# Fitting a nanobody to a head decoration protein

The target, a head decoration protein from Pseudomonadota: MTVNSVGQNAWVPGVQHDTFIPDQLLSGPLQVVSDTVTILTGSAATYKRGTVLGVITASGKYTLSVATATDGSQVPQAILADDVNATVADTLAGVYLMAEINQNRITFDPSWTLVTLKPALRPFGIFLRDSVQAPAS

The starting binder, a 118-residue nanobody: EVQLVESGGGLVQPGRSLTLSCAASGFTVSYDFMGWYRQAPGKQRELVAAIPPGRTIYADSVKGRFTISRDNAKNSIYLQMNSLRPEDTALYYCARLLYDDDDIGYVWGQGTQVTVSS

The two are predicted to dock like this:
Amino acid sequence: MTVNSVGQNAWVPGVQHDTFIPDQLLSGPLQVVSDTVTILTGSAATYKRGTVLGVITASGKYTLSVATATDGSQVPQAILADDVNATVADTLAGVYLMAEINQNRITFDPSWTLVTLKPALRPFGIFLRDSVQAPAS
Amino acid sequence: EVQLVESGGGLVQPGRSLTLSCAASGFTVSYDFMGWYRQAPGKQRELVAAIPPGRTIYADSVKGRFTISRDNAKNSIYLQMNSLRPEDTALYYCARLLYDDDDIGYVWGQGTQVTVSS
Repeated sequence: MTVNSVGQNAWVPGVQHDTFIPDQLLSGPLQVVSDTVTILTGSAATYKRGTVLGVITASGKYTLSVATATDGSQVPQAILADDVNATVADTLAGVYLMAEINQNRITFDPSWTLVTLKPALRPFGIFLRDSVQAPAS
Repeated sequence: EVQLVESGGGLVQPGRSLTLSCAASGFTVSYDFMGWYRQAPGKQRELVAAIPPGRTIYADSVKGRFTISRDNAKNSIYLQMNSLRPEDTALYYCARLLYDDDDIGYVWGQGTQVTVSS
């Protein structure tokens, strides 16, 4: 995906509080960086926008991050930008590589908790936050 | 204390190259999100390139021309800028992004000026 992340998520504080807040995966003032990656096929490889992904070191392909994995995907590195179905074949999908992310809108394997996931994503420039576009602002 | 010191900026003609350096102290660059940002006159500061663990990220406007690298032994990051254009003129900053509860914090260097002019 060739989405230009520079300036596309320009932040306007105080405007988003009661519009499509449930659909706001992206949050905060951080410049968003995205890319197109290959999602590894698998019988359970149907993922929603906001799924936390890791990278299999040997292939460079992305899959659900499972904290107990040993193939490299135990290191969460990306947030899926759009729903994807890779159950039939490896499938290209957009991911966020750097972003502030609404922690209430992500999906992750039960091996993670928010407490453990936040520090694991930080080195990659993915920062989980409680939503700052509160309706009561 | 934590410091970032940039160097390598200057005046160059279009099509030429520069290498920027950022020496870090007070923390280890290998485990943090490190990057180069730039700010042109009258514009907001924007990401140019970043080097999280195990990968590199580039703004679309610089892909194929700029290369970010890390030397963990020297606790430094670098930005190799090739095929420079007038629109690359900016004050370039080395940055470390910190997570601080509900806020993103930045540690910035002082900046190094890059001017691309004929």

Numbering is sequential along each chain and follows no antibody scheme. All structures and outcomes here are computed predictions, not laboratory measurements.

The target's site is largely hydrophobic, with V33, L97, M98 and F127 on strands, P123 and F124 on a helix, and L30 on a loop. It also includes the charged E100, R122 and R129. The nanobody meets it with F33 in CDR1, framework residue L47, P52, P53, R55 and I57 in CDR2, and its own L97, Y99, D102 and I104 in CDR3.

Each mutant is made from and compared with the reference, the best design so far. All substitutions are in the binder.

## R to I at position 55

Is predicted binding worse or better with R to I at position 55?

Worse. R55 hydrogen-bonds to the backbone of target Q77, L97 and F124 and rests against the same residues. An isoleucine side chain cannot donate hydrogen bonds, which may explain the loss, though the mutant cannot be placed reliably on the target. The starting design remains the reference.

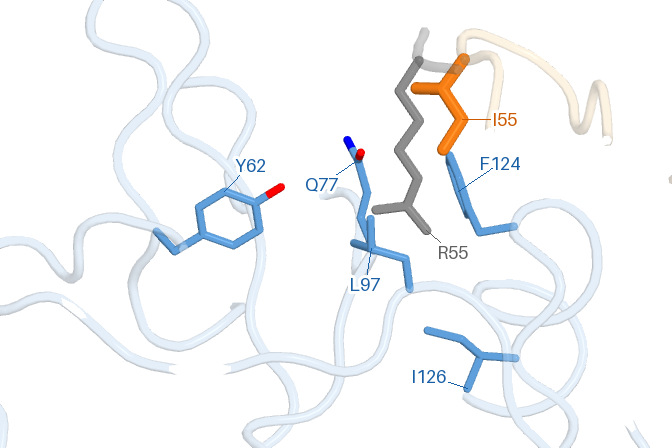
R to I at position 55, with the old side chain gray, the new one orange, and target residues including Q77, L97 and F124 blue. These views use one predicted model apiece and draw its polar contacts as dashes; a bond that most other predictions lack is treated as absent in the text.

## F to T at position 33 and Y to N at position 106

Is F to T at position 33, with Y to N at position 106, favourable or unfavourable for binding?

Unfavourable, by prediction. F33 lies against target M98, F124 and G125, while binder Y106 only grazes target L30. Small polar replacements probably sacrifice hydrophobic contact, but the mutant's placement is uncertain and neither substitution can be blamed alone. Both are dropped.

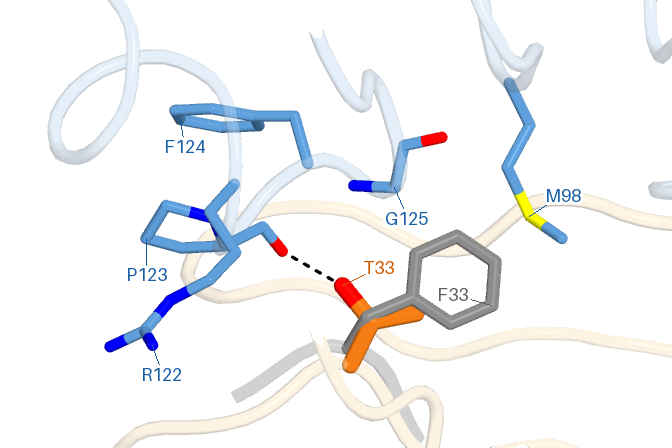
F to T at position 33, with target M98, F124 and G125.

## F to W at position 33

Does F to W at position 33 strengthen the binder's hold?

No, predicted binding stays roughly where it was. Tryptophan keeps target M98 and F124 and trades G125 for P123. The binder shifts, and its I104 gains contact with target R129. The larger ring seems to rearrange the interface without improving it, so F33 stays.

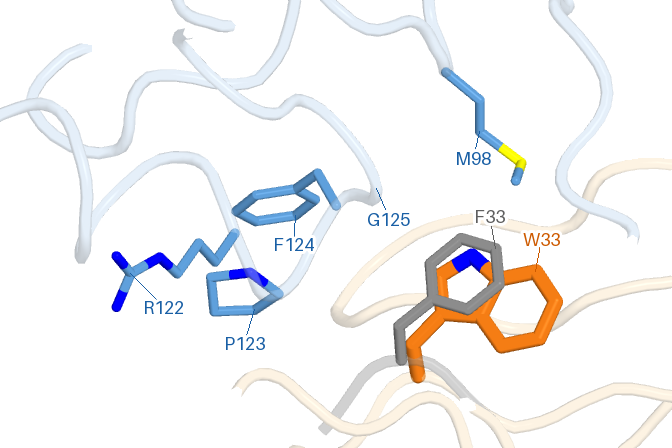
F to W at position 33, with target M98, P123 and F124.

## A to N at position 59

Does the mutant with A to N at position 59 bind more tightly than the reference?

No, it is predicted to bind about as tightly. Neither residue makes steady contact with the target from this CDR2 position, which probably explains the indifference even though the binder's placement shifts. The reference is unchanged.

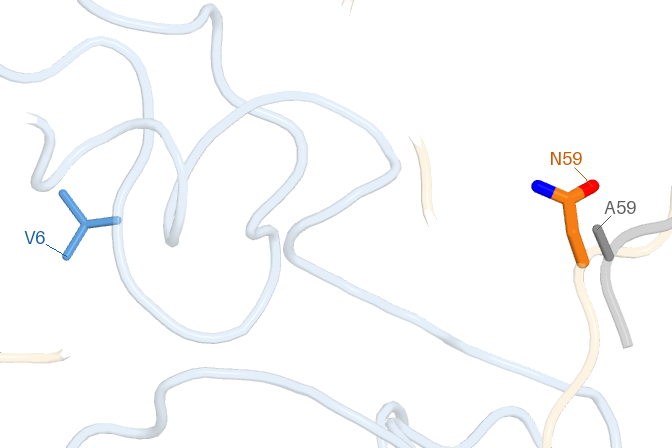
A to N at position 59, with target V6.

## R to S at position 55 and L to P at position 97

Do R to S at position 55 and L to P at position 97 affect binding?

They seem to: predicted binding weakens, and no dependable arrangement emerges. Serine is probably too short to reach the target backbone as arginine does. Proline replaces a leucine that touches target L30 and F127, and could also distort CDR3. Either may be responsible, and neither is kept.

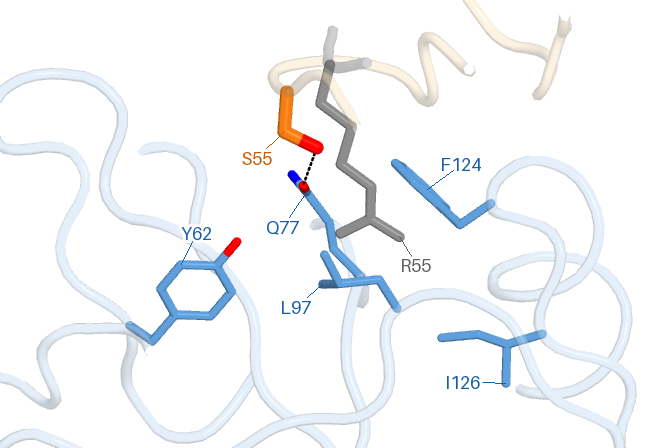
R to S at position 55, with target Q77, L97 and F124.

## F to I at position 33 and I to L at position 104

Is predicted binding worse or better with F to I at position 33 and I to L at position 104?

Better. Position 33 leaves target M98, F124 and G125 for F127. Position 104 gives up target F127, keeps E100 and gains L30. The two aliphatic side chains may share this hydrophobic surface more comfortably, though the credit belongs to the pair. This mutant becomes the reference.

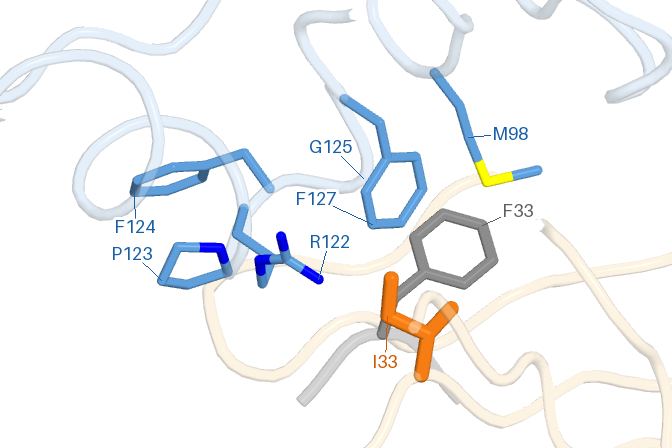
F to I at position 33, with target M98, F124 and F127.

## L to F at position 97

Is L to F at position 97 favourable or unfavourable for binding?

Neither; it looks neutral in the prediction. In this reference, binder L97 only brushes target L30 and M98, whereas phenylalanine sits against both. The fuller contact brings no evident benefit, and leucine stays.

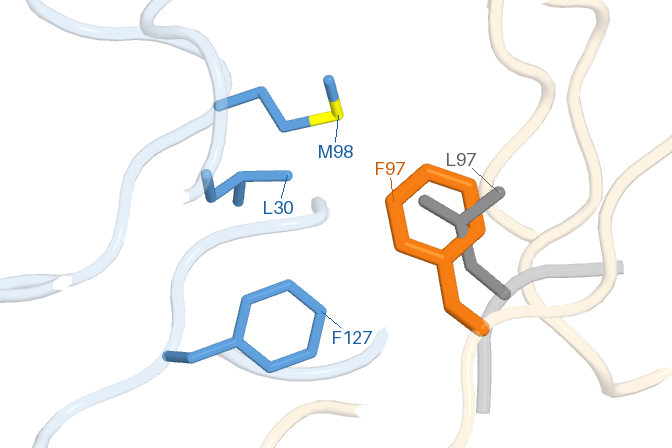
L to F at position 97, with target L30, M98 and F127.

## R to I at position 55, alongside I33 and L104

Does R to I at position 55 strengthen the hold of the present reference?

No, predicted binding gets far weaker. In the reference, R55 still bonds to the backbone of target Q77, L97 and F124, and with isoleucine the binder has no convincing placement. The substitutions at 33 and 104 apparently do not make arginine dispensable, so it stays.

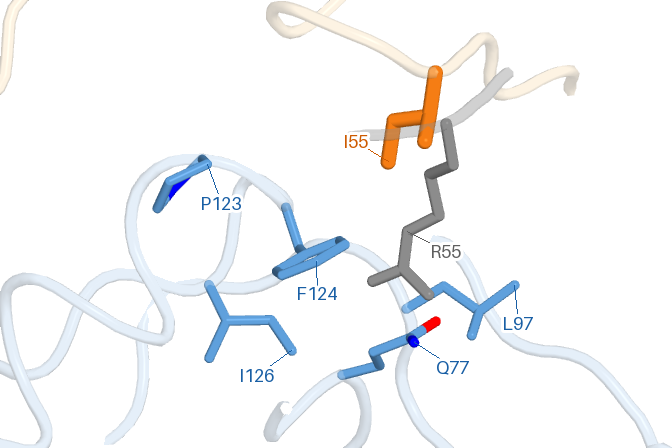
R to I at position 55, with target Q77, L97, P123 and F124.

## R to F at position 55

Does the mutant with R to F at position 55 bind more tightly than the reference?

No, it is predicted to bind far less tightly and is set aside. A ring could in principle imitate arginine's packing against target L97 and F124, but not its hydrogen bonds. The mutant's position is unresolved, suggesting that bulk alone is insufficient.

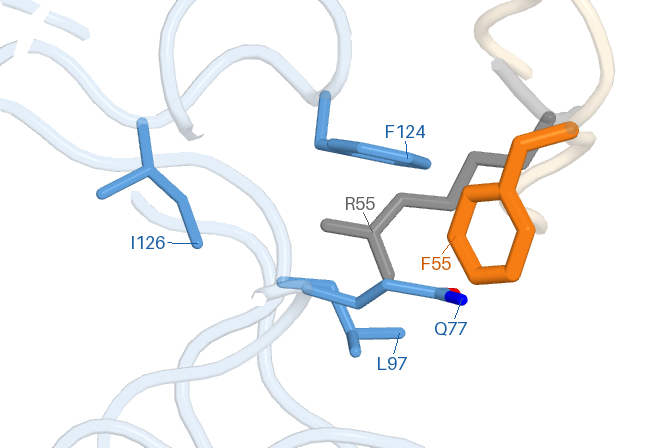
R to F at position 55, with target Q77, L97 and F124.

## R to E at position 55

Does R to E at position 55 affect binding?

It seems to: predicted binding weakens greatly, with no trustworthy model of the complex. Arginine can donate hydrogen bonds to backbone carbonyl oxygens, whereas negatively charged glutamate cannot and would probably be repelled by them. R55 is retained.

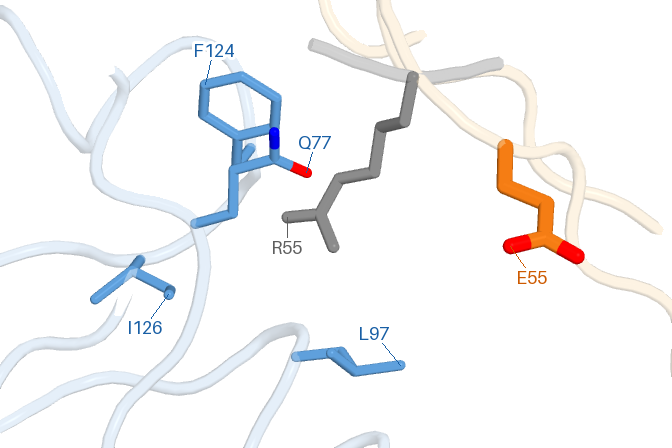
R to E at position 55, with target Q77, L97 and F124.

## L to G at position 104

Is predicted binding worse or better with L to G at position 104?

Worse. Leucine leans on target L30 and E100, while glycine makes no lasting contact and may loosen CDR3. Binder I33 picks up target G125, but that apparently does not compensate. L104 stays.

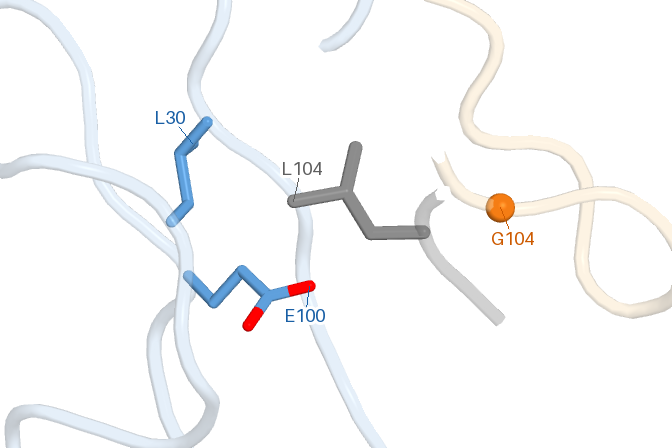
L to G at position 104, with target L30 and E100.

## I to F at position 33 and P to G at position 53

Is I to F at position 33, with P to G at position 53, favourable or unfavourable for binding?

Strongly unfavourable, by prediction. In the reference, I33 touches target F127 and P53 touches target P123; the mutant's contacts are too uncertain to read. A bulkier residue at 33 and a more flexible CDR2 could each contribute. Neither is carried forward.

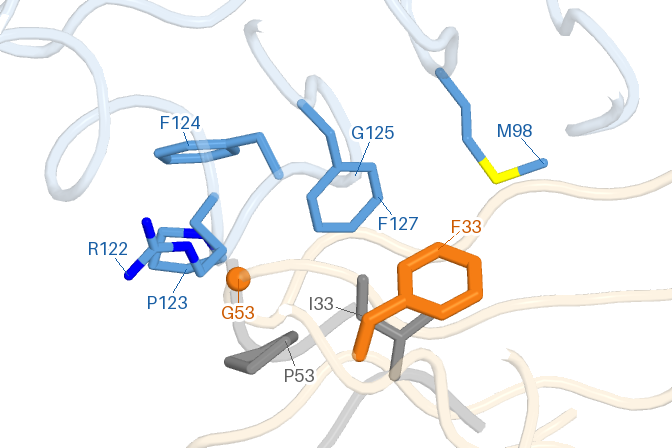
I to F at position 33 and P to G at position 53, with target M98, P123, F124 and F127.

## P to Y at position 52

Does P to Y at position 52 strengthen the binder's hold?

No, predicted binding gets weaker. The compact proline sits against target F124. Tyrosine may crowd that spot or alter the loop's shape, but without a reliable placement the cause remains open. P52 stays.

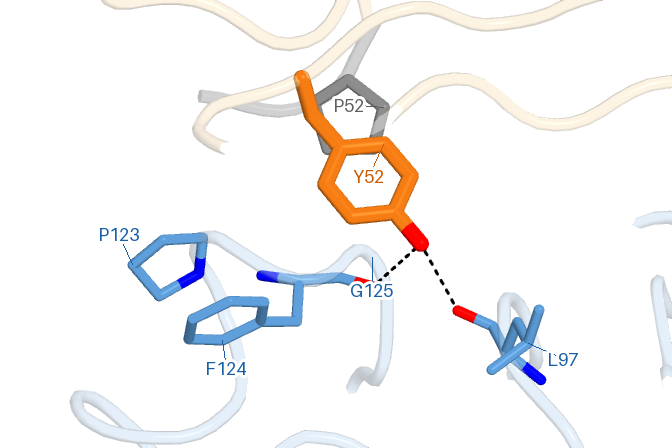
P to Y at position 52, with target L97, P123 and F124.

## R to K at position 55

Does the mutant with R to K at position 55 bind more tightly than the reference?

No, it is predicted to bind less tightly, and its placement is unclear. Lysine keeps the positive charge but lacks the flat, branched guanidinium group that probably lets arginine bridge the backbone of target Q77, L97 and F124. Charge alone seems insufficient, and arginine remains.

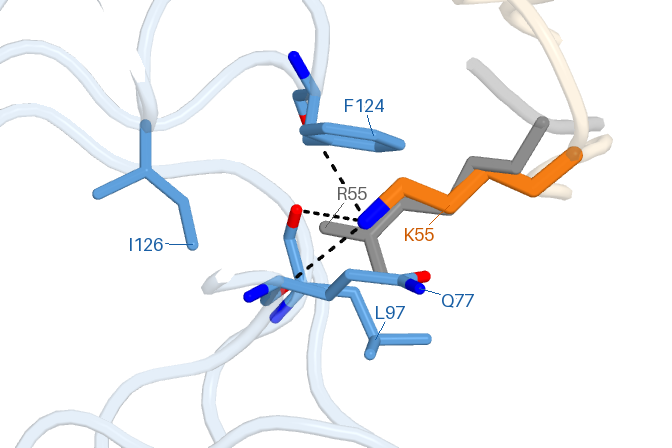
R to K at position 55, with target Q77, L97 and F124.

## P to G at position 53 and L to I at position 104

Do P to G at position 53 and L to I at position 104 affect predicted binding?

They don't appear to. Glycine replaces proline's packing against target P123 with a backbone-to-backbone hydrogen bond, while position 104 keeps target E100 and swaps L30 for F127. The binder shifts, its I33 gains target P123, and its D102 loses a salt bridge to target K118. Gains and losses may cancel, and the reference stands.

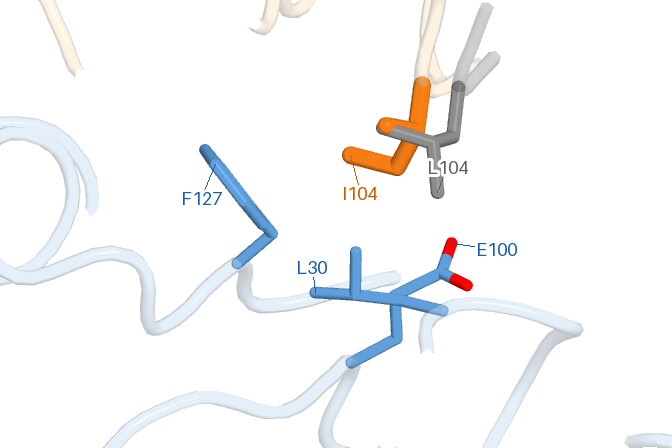
L to I at position 104, with target L30, E100 and F127.

## G to P at position 54

Is predicted binding worse or better with G to P at position 54?

Better. Glycine scarcely reaches target P123 and F124, whereas proline nestles against both and may also stiffen CDR2. Binder Y99 gains a hydrogen bond to target E100, binder D102 packs against target R129, and binder L104 reaches target P29.

These gains seem to outweigh the losses: binder P53 and Y99 no longer pack against target P123 and R122, respectively, and R55 loses its bond to the backbone of target F124. This mutant becomes the reference.

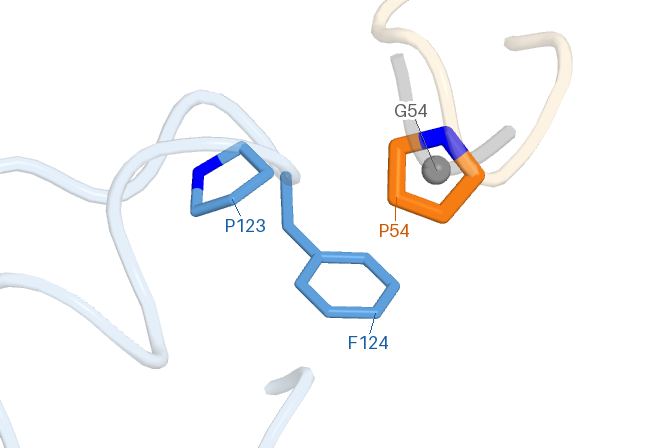
G to P at position 54, with target P123 and F124.

## T to G at position 56

Is T to G at position 56 favourable or unfavourable for binding?

Strongly unfavourable, by prediction. Neither residue steadily touches the target, yet the binder shifts, its P54 leaves target P123, and its R55 loses the bonds to the backbone of target Q77 and L97. Threonine probably supports the loop shape that positions its neighbours, and it stays.

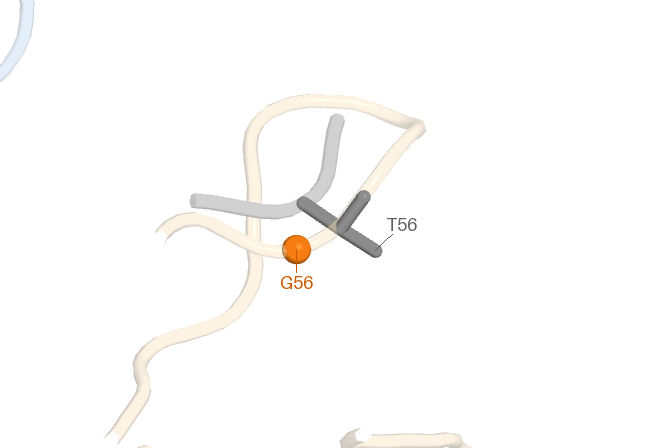
T to G at position 56, with no target residue near enough to show.

## I to L at position 57

Does I to L at position 57 strengthen the binder's hold?

Yes, it strengthens predicted binding and is kept. Both side chains contact target V33, L97 and M98. Elsewhere, binder A50 now meets target M98, and R55 regains its bond to the backbone of target F124. Leucine's different branching may let CDR2 settle more snugly.

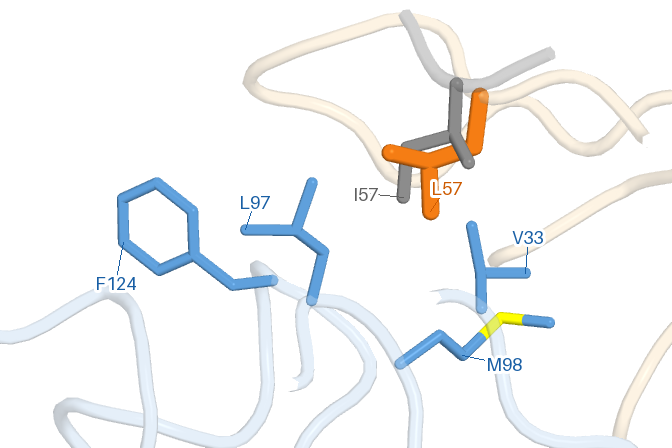
I to L at position 57, with target V33, L97 and M98.

## What does this target want from a binder?

The best design overall: EVQLVESGGGLVQPGRSLTLSCAASGFTVSYDIMGWYRQAPGKQRELVAAIPPPRTLYADSVKGRFTISRDNAKNSIYLQMNSLRPEDTALYYCARLLYDDDDLGYVWGQGTQVTVSS

It carries F to I at position 33, G to P at position 54, I to L at position 57 and I to L at position 104. It is predicted to bind far better than the starting design, and its interface is modelled with confidence.

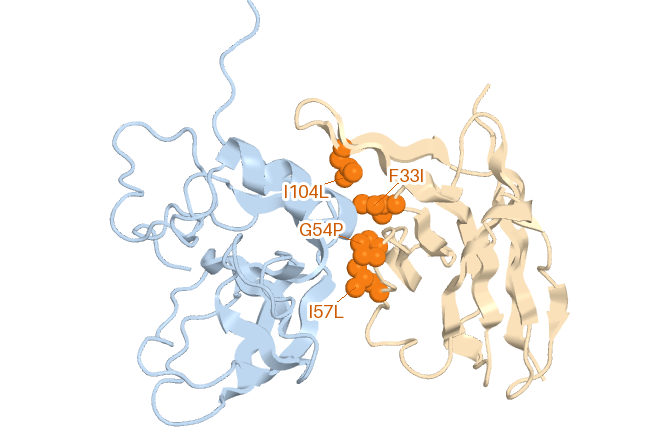
The final complex, with the target pale blue, the binder pale orange, and side chains that differ from the start as orange spheres.

Above all, the predictions favour arginine at position 55, bonded to the backbone of target Q77, L97 and F124. Around it they favour a well-supported CDR2, with P52 and P54 against the target helix, T56 apparently maintaining the loop's shape, and L57 on target V33, L97 and M98.

They also favour aliphatic side chains at 33 and 104, introduced as a pair, with I33 on target F127 and L104 on target P29 and L30. Polar contacts complete the modelled interface, although no mutant tests them directly: binder Y99 bonds to target E100 and R122, binder D102 to target R129 and binder L47 to target Q31, while binder K63 forms a salt bridge with target D35.

The predictions argue against replacing R55, even with lysine, against glycine at 56 or 104, and against tyrosine at 52. Tryptophan at 33 and phenylalanine at 97 bring no expected gain, so this site appears to reward fit and loop shape more than added bulk.